Scientist: The target is a restriction endonuclease type IV Mrr domain-containing protein from Thermofilum.

Target sequence: MKKLQDFASEEEAYKYVSHVLSEKGYKVKRIMSGKGKQSPDADIELEKNNEKIAIEVKYFKDAPKFYLGLDEALALLLHGYDKVYLLHVLDTALSDKCENHVSKALAIINLTPIGYMFMIGRGDPKILREALRNPLKMDPHLHESHSQSIH

Starting minibinder: SEEAVREIADLTEELADNPETADEATVRRRIRLMLMATEEELKRAARRVRAIAEAKGMPVEELLGKVKRVFRSHGFGSDGIVDLLNSYAQ

Backbone model:
């Protein structure tokens, strides 16, 4: 019997994820469409607590690569987001590889400000590392507050 | 499933009780079950783990800290998987 894939494409995967996040009450602002200049730089762009959050998504059907997408996530730090996450989605067929994959991914990602999310198949995305505040984005309110304070 | 929920809790207890003798297969299965679980299964597993900690007379954070040490000793140095369960056990 031919094995079914959980998603036909990476785009189907991040559309599914954006739907799940909307059901959970996140305000999904934009998702990448591949059309025109109005697409966001990230696969998913959402807002939470007045923070602009980007999620870069990588879907693995065959050979998971624990480092894939980290370069793209790091680049997003230059695009005005307050927080950036990398989401790895493993096809259910790769379930037996998930613990090694996640362990190696977190070992690298923990050296960065990038948050890490993980999902198997059409499951629930899990945050396994919270994103740090984007160090390449100045917050003028925090800067203004500190310059006016006692220091 | 109910079986996954029970197994996550049982393996958590086993690893916490036997940190020096935990075998790699048990560690890997515990991590895999956690990564495959749904949000509802994680919430239910966390309630079972909280009950286990209460029965042992220790804070849930202490119980899960033992599991973190086991993970580290087997090369799984990230705490995110255990921290996720701890957040649901509050």
């Amino acid at each position: 019997m031919k094995k079914l894939q959980d998603f036909a494409s990476e785009e189907e995967a991040y559309k599914y994820v954006s739907h799940v996040l909307s059901e959970k009450g996140y305000k999904v602002k934009r998702i990448m469409s591949g059309k025109g200049k109005q697409s966001p730089d990230a696969d998913i762009e959402l807002e939470k607590n007045n923070e602009k959050i980007a999620i870069e998504v990588k879907y693995f059907k065959d050979a998971p690569k624990f480092y894939l997408g980290l370069d793209e996530a790091l680049a997003l730090l230059l695009h005005g987001y307050d927080k950036v996450y990398l989401l790895h989605v493993l096809d259910t067929a790769l379930s037996d590889k998930c613990e090694n994959h996640v362990s190696k991914a977190l070992a690298i990602i923990n050296l960065t400000p990038i948050g890490y999310m993980f999902m198997i198949g059409r499951g629930d995305p899990k945050i396994l590392r919270e994103a740090l505040r984007n160090p390449l984005k100045m917050d003028p309110h925090l800067h203004e507050s500190h310059s006016q304070s006692i220091h | 499933s109910e079986e996954a929920v029970r197994e996550i809790a049982d393996l958590t207890e086993e690893l916490a009780d036997n940190p020096e003798t935990a075998d790699e297969a048990t560690v890997r299965r515990r991590i895999r079950l956690m990564l495959m679980a749904t949000e509802e299964e994680l919430k239910r597993a966390a309630r079972r783990v909280r009950a286990i900690a209460e029965a042992k007379g220790m804070p849930v954070e202490e119980l899960l800290g033992k599991v973190k040490r086991v993970f580290r000793s087997h090369g799984f140095g990230s705490d995110g998987i255990v921290d996720l369960l701890n957040s649901y056990a509050q």

Colleague: All structures and binding effects here are predicted by a model, with nothing measured in an assay.

Scientist: Say we engineer F76H and S78V into the binder. Gain, loss, or no real change?

Colleague: A predicted gain, making this the current lead. In this binder loop, histidine gives up most of phenylalanine's contact with the target's S103. Valine settles against the target's S103 and L106, whereas serine only grazed L106. A nonpolar side chain beside leucine plausibly helps, though the edits aren't separated.

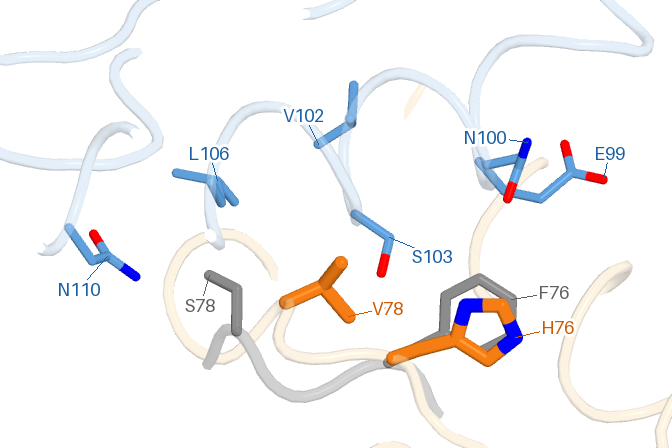
F76H and S78V near the target's S103 and L106, with old side chains gray, new ones orange and target residues blue. Dashes in these pictures mark polar contacts in a single prediction; the text counts only contacts that most of the models share.

Scientist: Tell me plainly whether L35V with I81A helps or harms.

Colleague: It harms predicted binding badly, and no reliable complex emerges. The binder's L35, in helix 2, lies against the target's C98, E99, V102 and F118, while I81, in helix 5, meets the target's K126 and L128. Shortening both probably leaves hydrophobic surface unfilled.

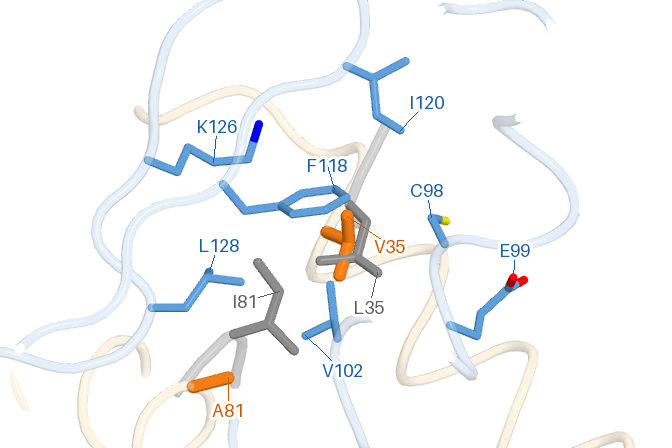
L35V and I81A near the target's V102, F118, K126 and L128.

Scientist: Suppose R28E and L84F are introduced. What happens to binding?

Colleague: It likely weakens sharply. In helix 2, the binder's R28 forms a salt bridge with the target's E99, and glutamate replaces that attraction with like charges. In helix 5, F84 touches the target's K126 as leucine did, though the binder's I81 loses that contact. I suspect the charge reversal most.

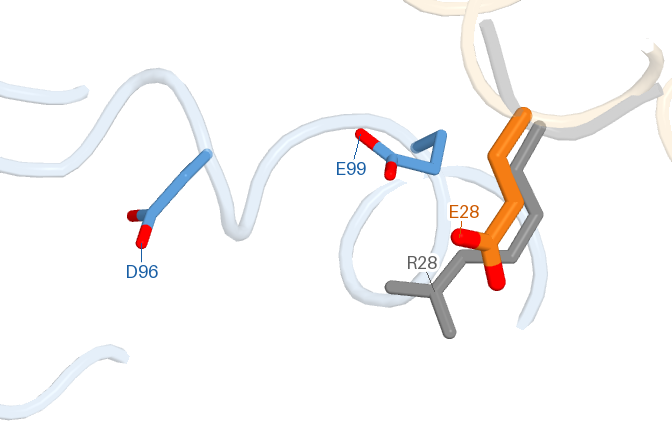
R28E beside the target's D96 and E99.

Scientist: Is binding diminished in the I31E, I81D mutant?

Colleague: Yes, greatly, in the prediction. Position 31, in helix 2, still rests on the target's E99, but now sets acid against acid. D81 drops isoleucine's contacts with the target's K126 and L128, and the binder's R32 leaves the target's C98. Both sites may be poor places for a carboxylate.

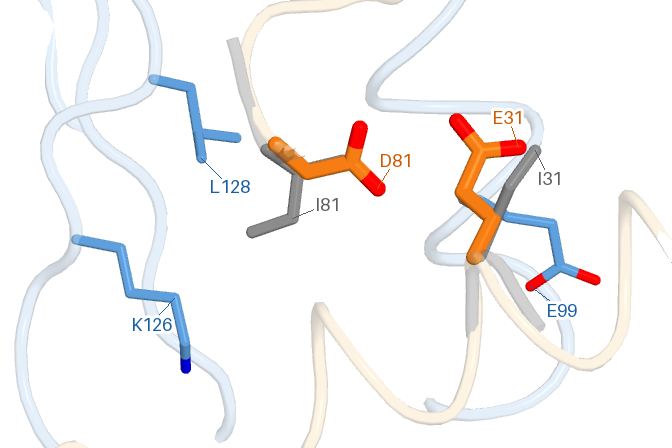
I31E and I81D near the target's E99, K126 and L128.

Scientist: Say we make A37M, G77E and G80V. Gain, loss, or no change?

Colleague: A large predicted loss, with no trustworthy binding pose. In the current lead, the loop residue A37 hydrogen-bonds through its backbone to the target's K126. G77 skims the target's S103 and L106, and G80 its L128. Larger side chains might crowd these spots, but I can't single one out.

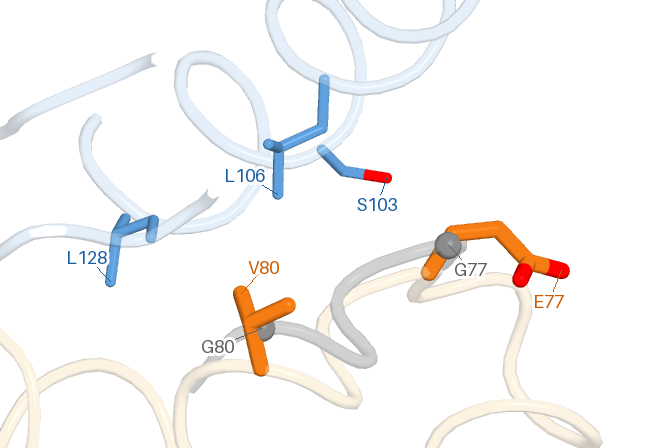
G80V and G77E near the target's S103, L106 and L128.

Scientist: Do G75T and L84I help or harm?

Colleague: They harm predicted binding, though less severely. Each roughly keeps its contact, position 75 faintly with the target's S103 and position 84 with its K126. The binder's L42 loses the target's K126, yet H76 and V78 gain contacts, so the interface doesn't clearly explain the decline.

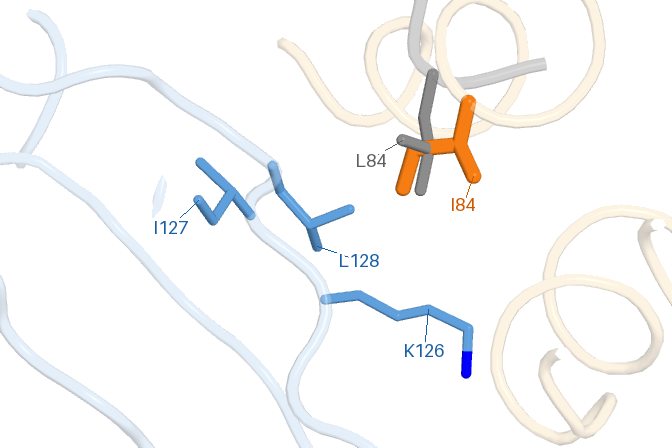
L84I beside the target's K126, I127 and L128.

Scientist: Suppose we introduce R28E with R32K. What happens?

Colleague: Binding is expected to fall steeply. Both helix 2 arginines form salt bridges with the target's E99, and both bridges go. E28 brings a like charge. K32 still lies against the target's D96 and C98, but loses the hydrogen bond to D96's backbone. Lysine keeps the charge, apparently without matching arginine's reach and hydrogen bonding.

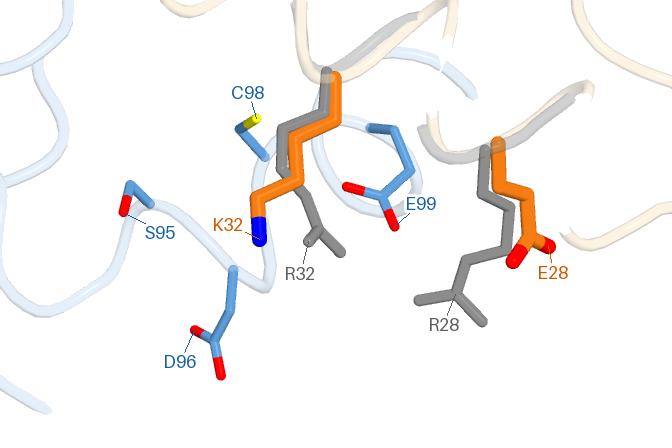
R32K and R28E near the target's D96, C98 and E99.

Scientist: Is binding diminished with I31F and T38A?

Colleague: Yes, predicted binding drops heavily, and the model can't place the binder with confidence. The binder's I31 sits against the target's E99, where a ring may be too bulky. T38 has no consistent target contact, although changing it could disturb its loop.

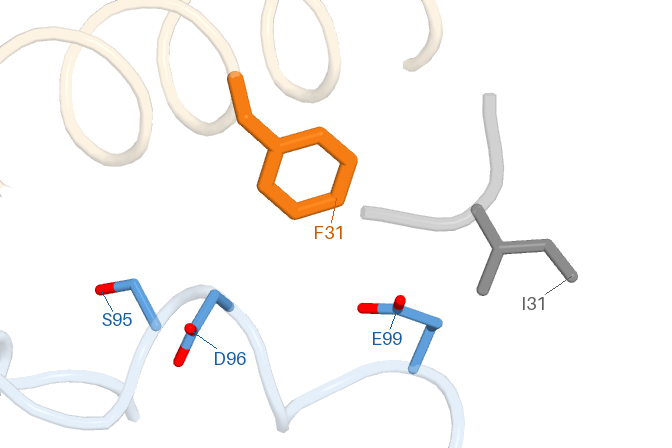
I31F, laid onto the earlier design's pose, near the target's S95, D96 and E99.

Scientist: Say we engineer in A4V and H76F. Gain, loss, or no change?

Colleague: A predicted gain, and this becomes the current lead. Position 4, in helix 1, makes no lasting target contact either way. Histidine 76 only brushed the target's S103, while the restored phenylalanine leans on its E99. The binder's G77 and E39 gain backbone hydrogen bonds to the target's S103 and D124 respectively, though R32 packs less against E99. This hints that the first mutant's gain came from valine 78.

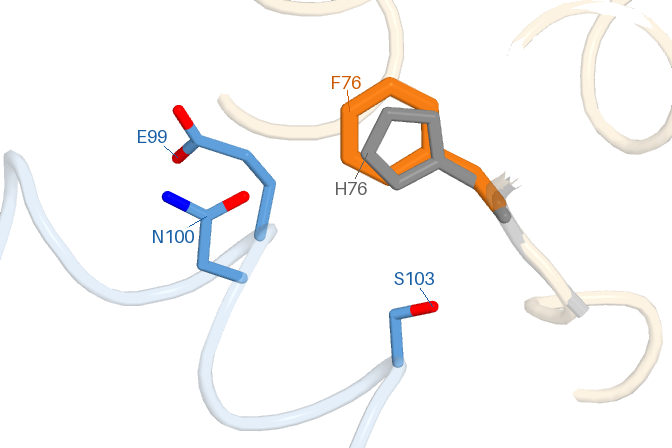
H76F near the target's E99, N100 and S103.

Scientist: Tell me whether E39M, G77S and V78Y help or harm.

Colleague: They do considerable harm in the model. In helix 3, methionine forfeits E39's salt bridge to the target's K24 and its backbone hydrogen bond to D124. S77 keeps its bond to the target's S103. Y78 actually adds contacts, touching the target's V102 and L106 and hydrogen-bonding to E99's backbone, while the binder's L84 loses K126. Those additions may not repay the lost salt bridge.

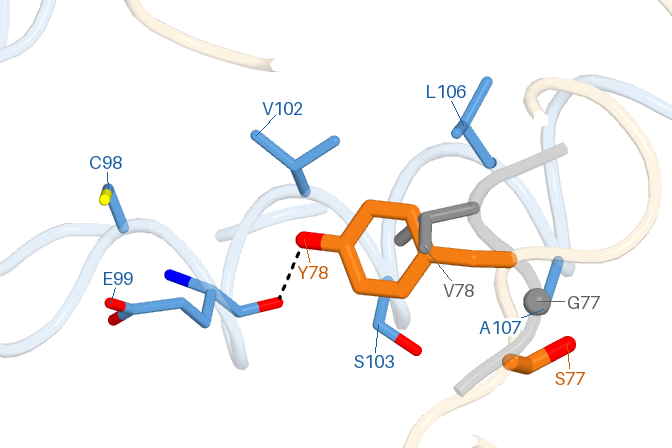
V78Y and G77S near the target's E99, V102, S103 and L106.

Scientist: Suppose D23S and V78N go in. What happens to binding?

Colleague: It probably weakens a great deal. Loop position 23 has no regular target contact before or after. N78 touches the target's S103 as valine did, and the binder's I81 loses the target's K126. These small changes don't explain so large a drop.

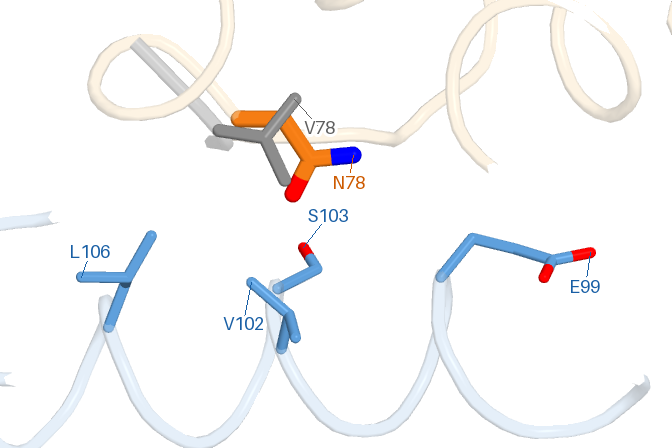
V78N near the target's V102, S103 and L106.

Scientist: Is binding diminished in the R28K, G77A, I81F mutant?

Colleague: Yes, severely, by prediction. Lysine scarcely reaches the target's E99, losing R28's salt bridge and its hydrogen bond to the target's N100. A77 keeps the backbone bond to the target's S103. F81 holds the target's L128, but both it and the binder's L84 lose K126. Positive charge alone seems insufficient at 28, though the other edits may share the blame.

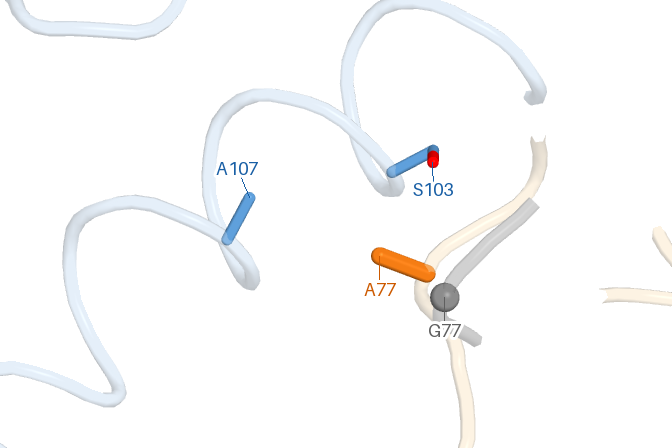
G77A beside the target's S103 and A107.

Scientist: Say we make M34F, G77K and V78S. Gain, loss, or no change?

Colleague: A predicted gain, so all three enter the current lead. In helix 2, methionine 34 just grazed the target's K126, whereas phenylalanine lies against K126 and L128, a sensible fit for a ring beside aliphatic side chains. Position 77's backbone hydrogen bond moves from the target's S103 to N110. S78 trades packing on the target's S103 for L106 and hydrogen-bonds to L128's backbone. The binder's L35 also reaches L128, while I31 and I81 lose contacts. The interface seems to resettle, so the credit goes to the combination.

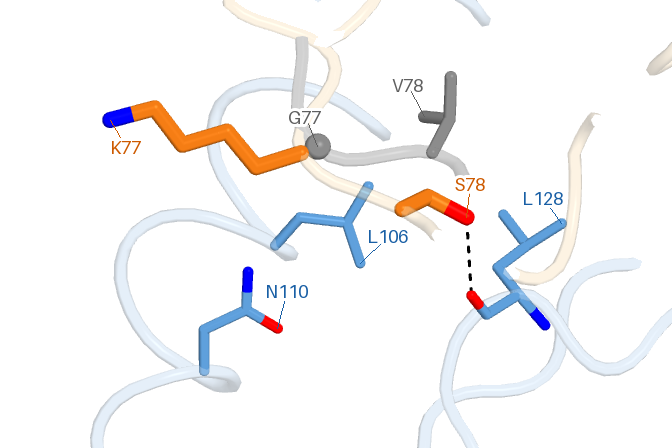
V78S and G77K near the target's L106, N110 and L128, with the old binder laid onto the new pose.

Scientist: Do R32E and E39K help or harm?

Colleague: They greatly harm predicted binding. E32 abandons arginine's salt bridge to the target's E99 and its contacts with D96 and C98. K39 removes a like-charge pairing with the target's D124, but sacrifices the salt bridge to its K24. The original charges appear better matched.

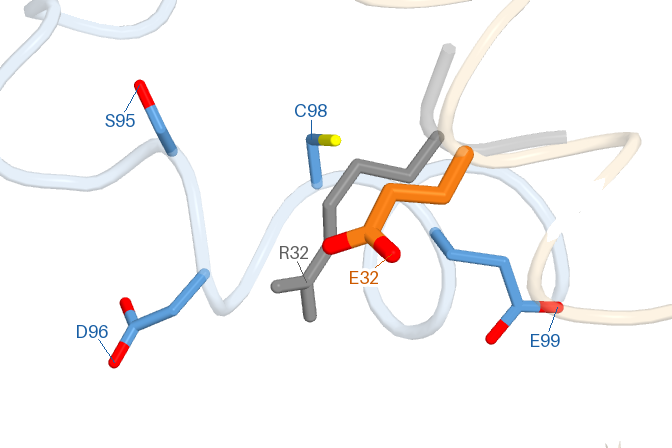
R32E near the target's D96, C98 and E99.

Scientist: Suppose F34M and I81V are introduced. What happens?

Colleague: Binding likely weakens substantially. Methionine loses the ring's hold on the target's K126 and L128, and the binder's L35 slips off L128. The binder's G75 and K77 also lose their backbone hydrogen bonds. Position 81 has only faint contact either way, which points toward F34 mattering, without isolating it.

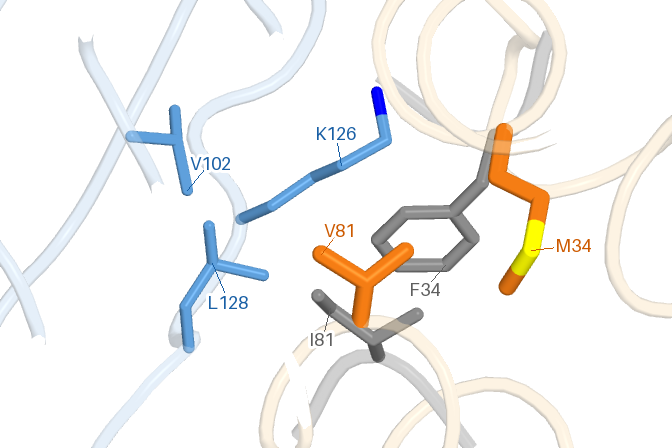
F34M and I81V near the target's V102, K126 and L128.

Scientist: Which design comes out best overall?

Colleague: The current lead, with net edits A4V, M34F and G77K. It is predicted to bind far better than the start, with a confidently modelled interface.

Its sequence: SEEVVREIADLTEELADNPETADEATVRRRIRLFLMATEEELKRAARRVRAIAEAKGMPVEELLGKVKRVFRSHGFKSDGIVDLLNSYAQ

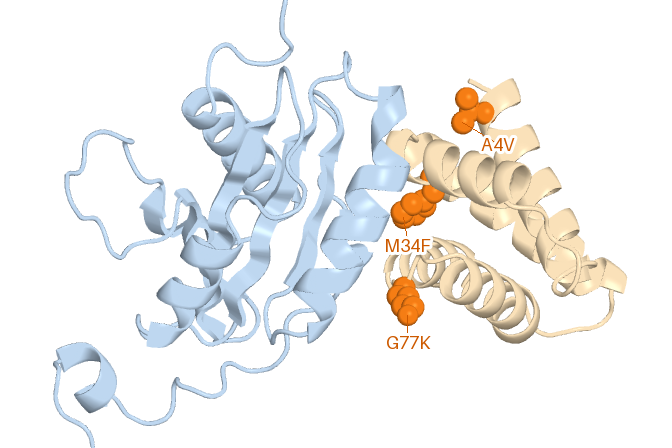
The final complex, with the target pale blue, the binder pale orange and side chains differing from the start as orange spheres.

Scientist: What does this target want from a binder?

Colleague: The predictions favor arginines at binder positions 28 and 32, facing the target's E99, and glutamate at 39 for its K24. They favor a hydrophobic centre: L35 on the target's C98, V102, F118 and L128, F34 on its K126 and L128, and M36 on its I120, with the binder's L42 and L84 also against K126.

In the binder's loop, they favor phenylalanine at 76, lysine at 77 bonding through its backbone to the target's N110, and serine or valine at 78, depending on its neighbours. The binder's A37, G75 and G80 supply further backbone hydrogen bonds.

They disfavor acids near the target's E99, lysine in place of either arginine, shortening the binder's L35, and replacing its I31, E39 or I81. Since every mutant combines edits, each single-position preference remains an inference.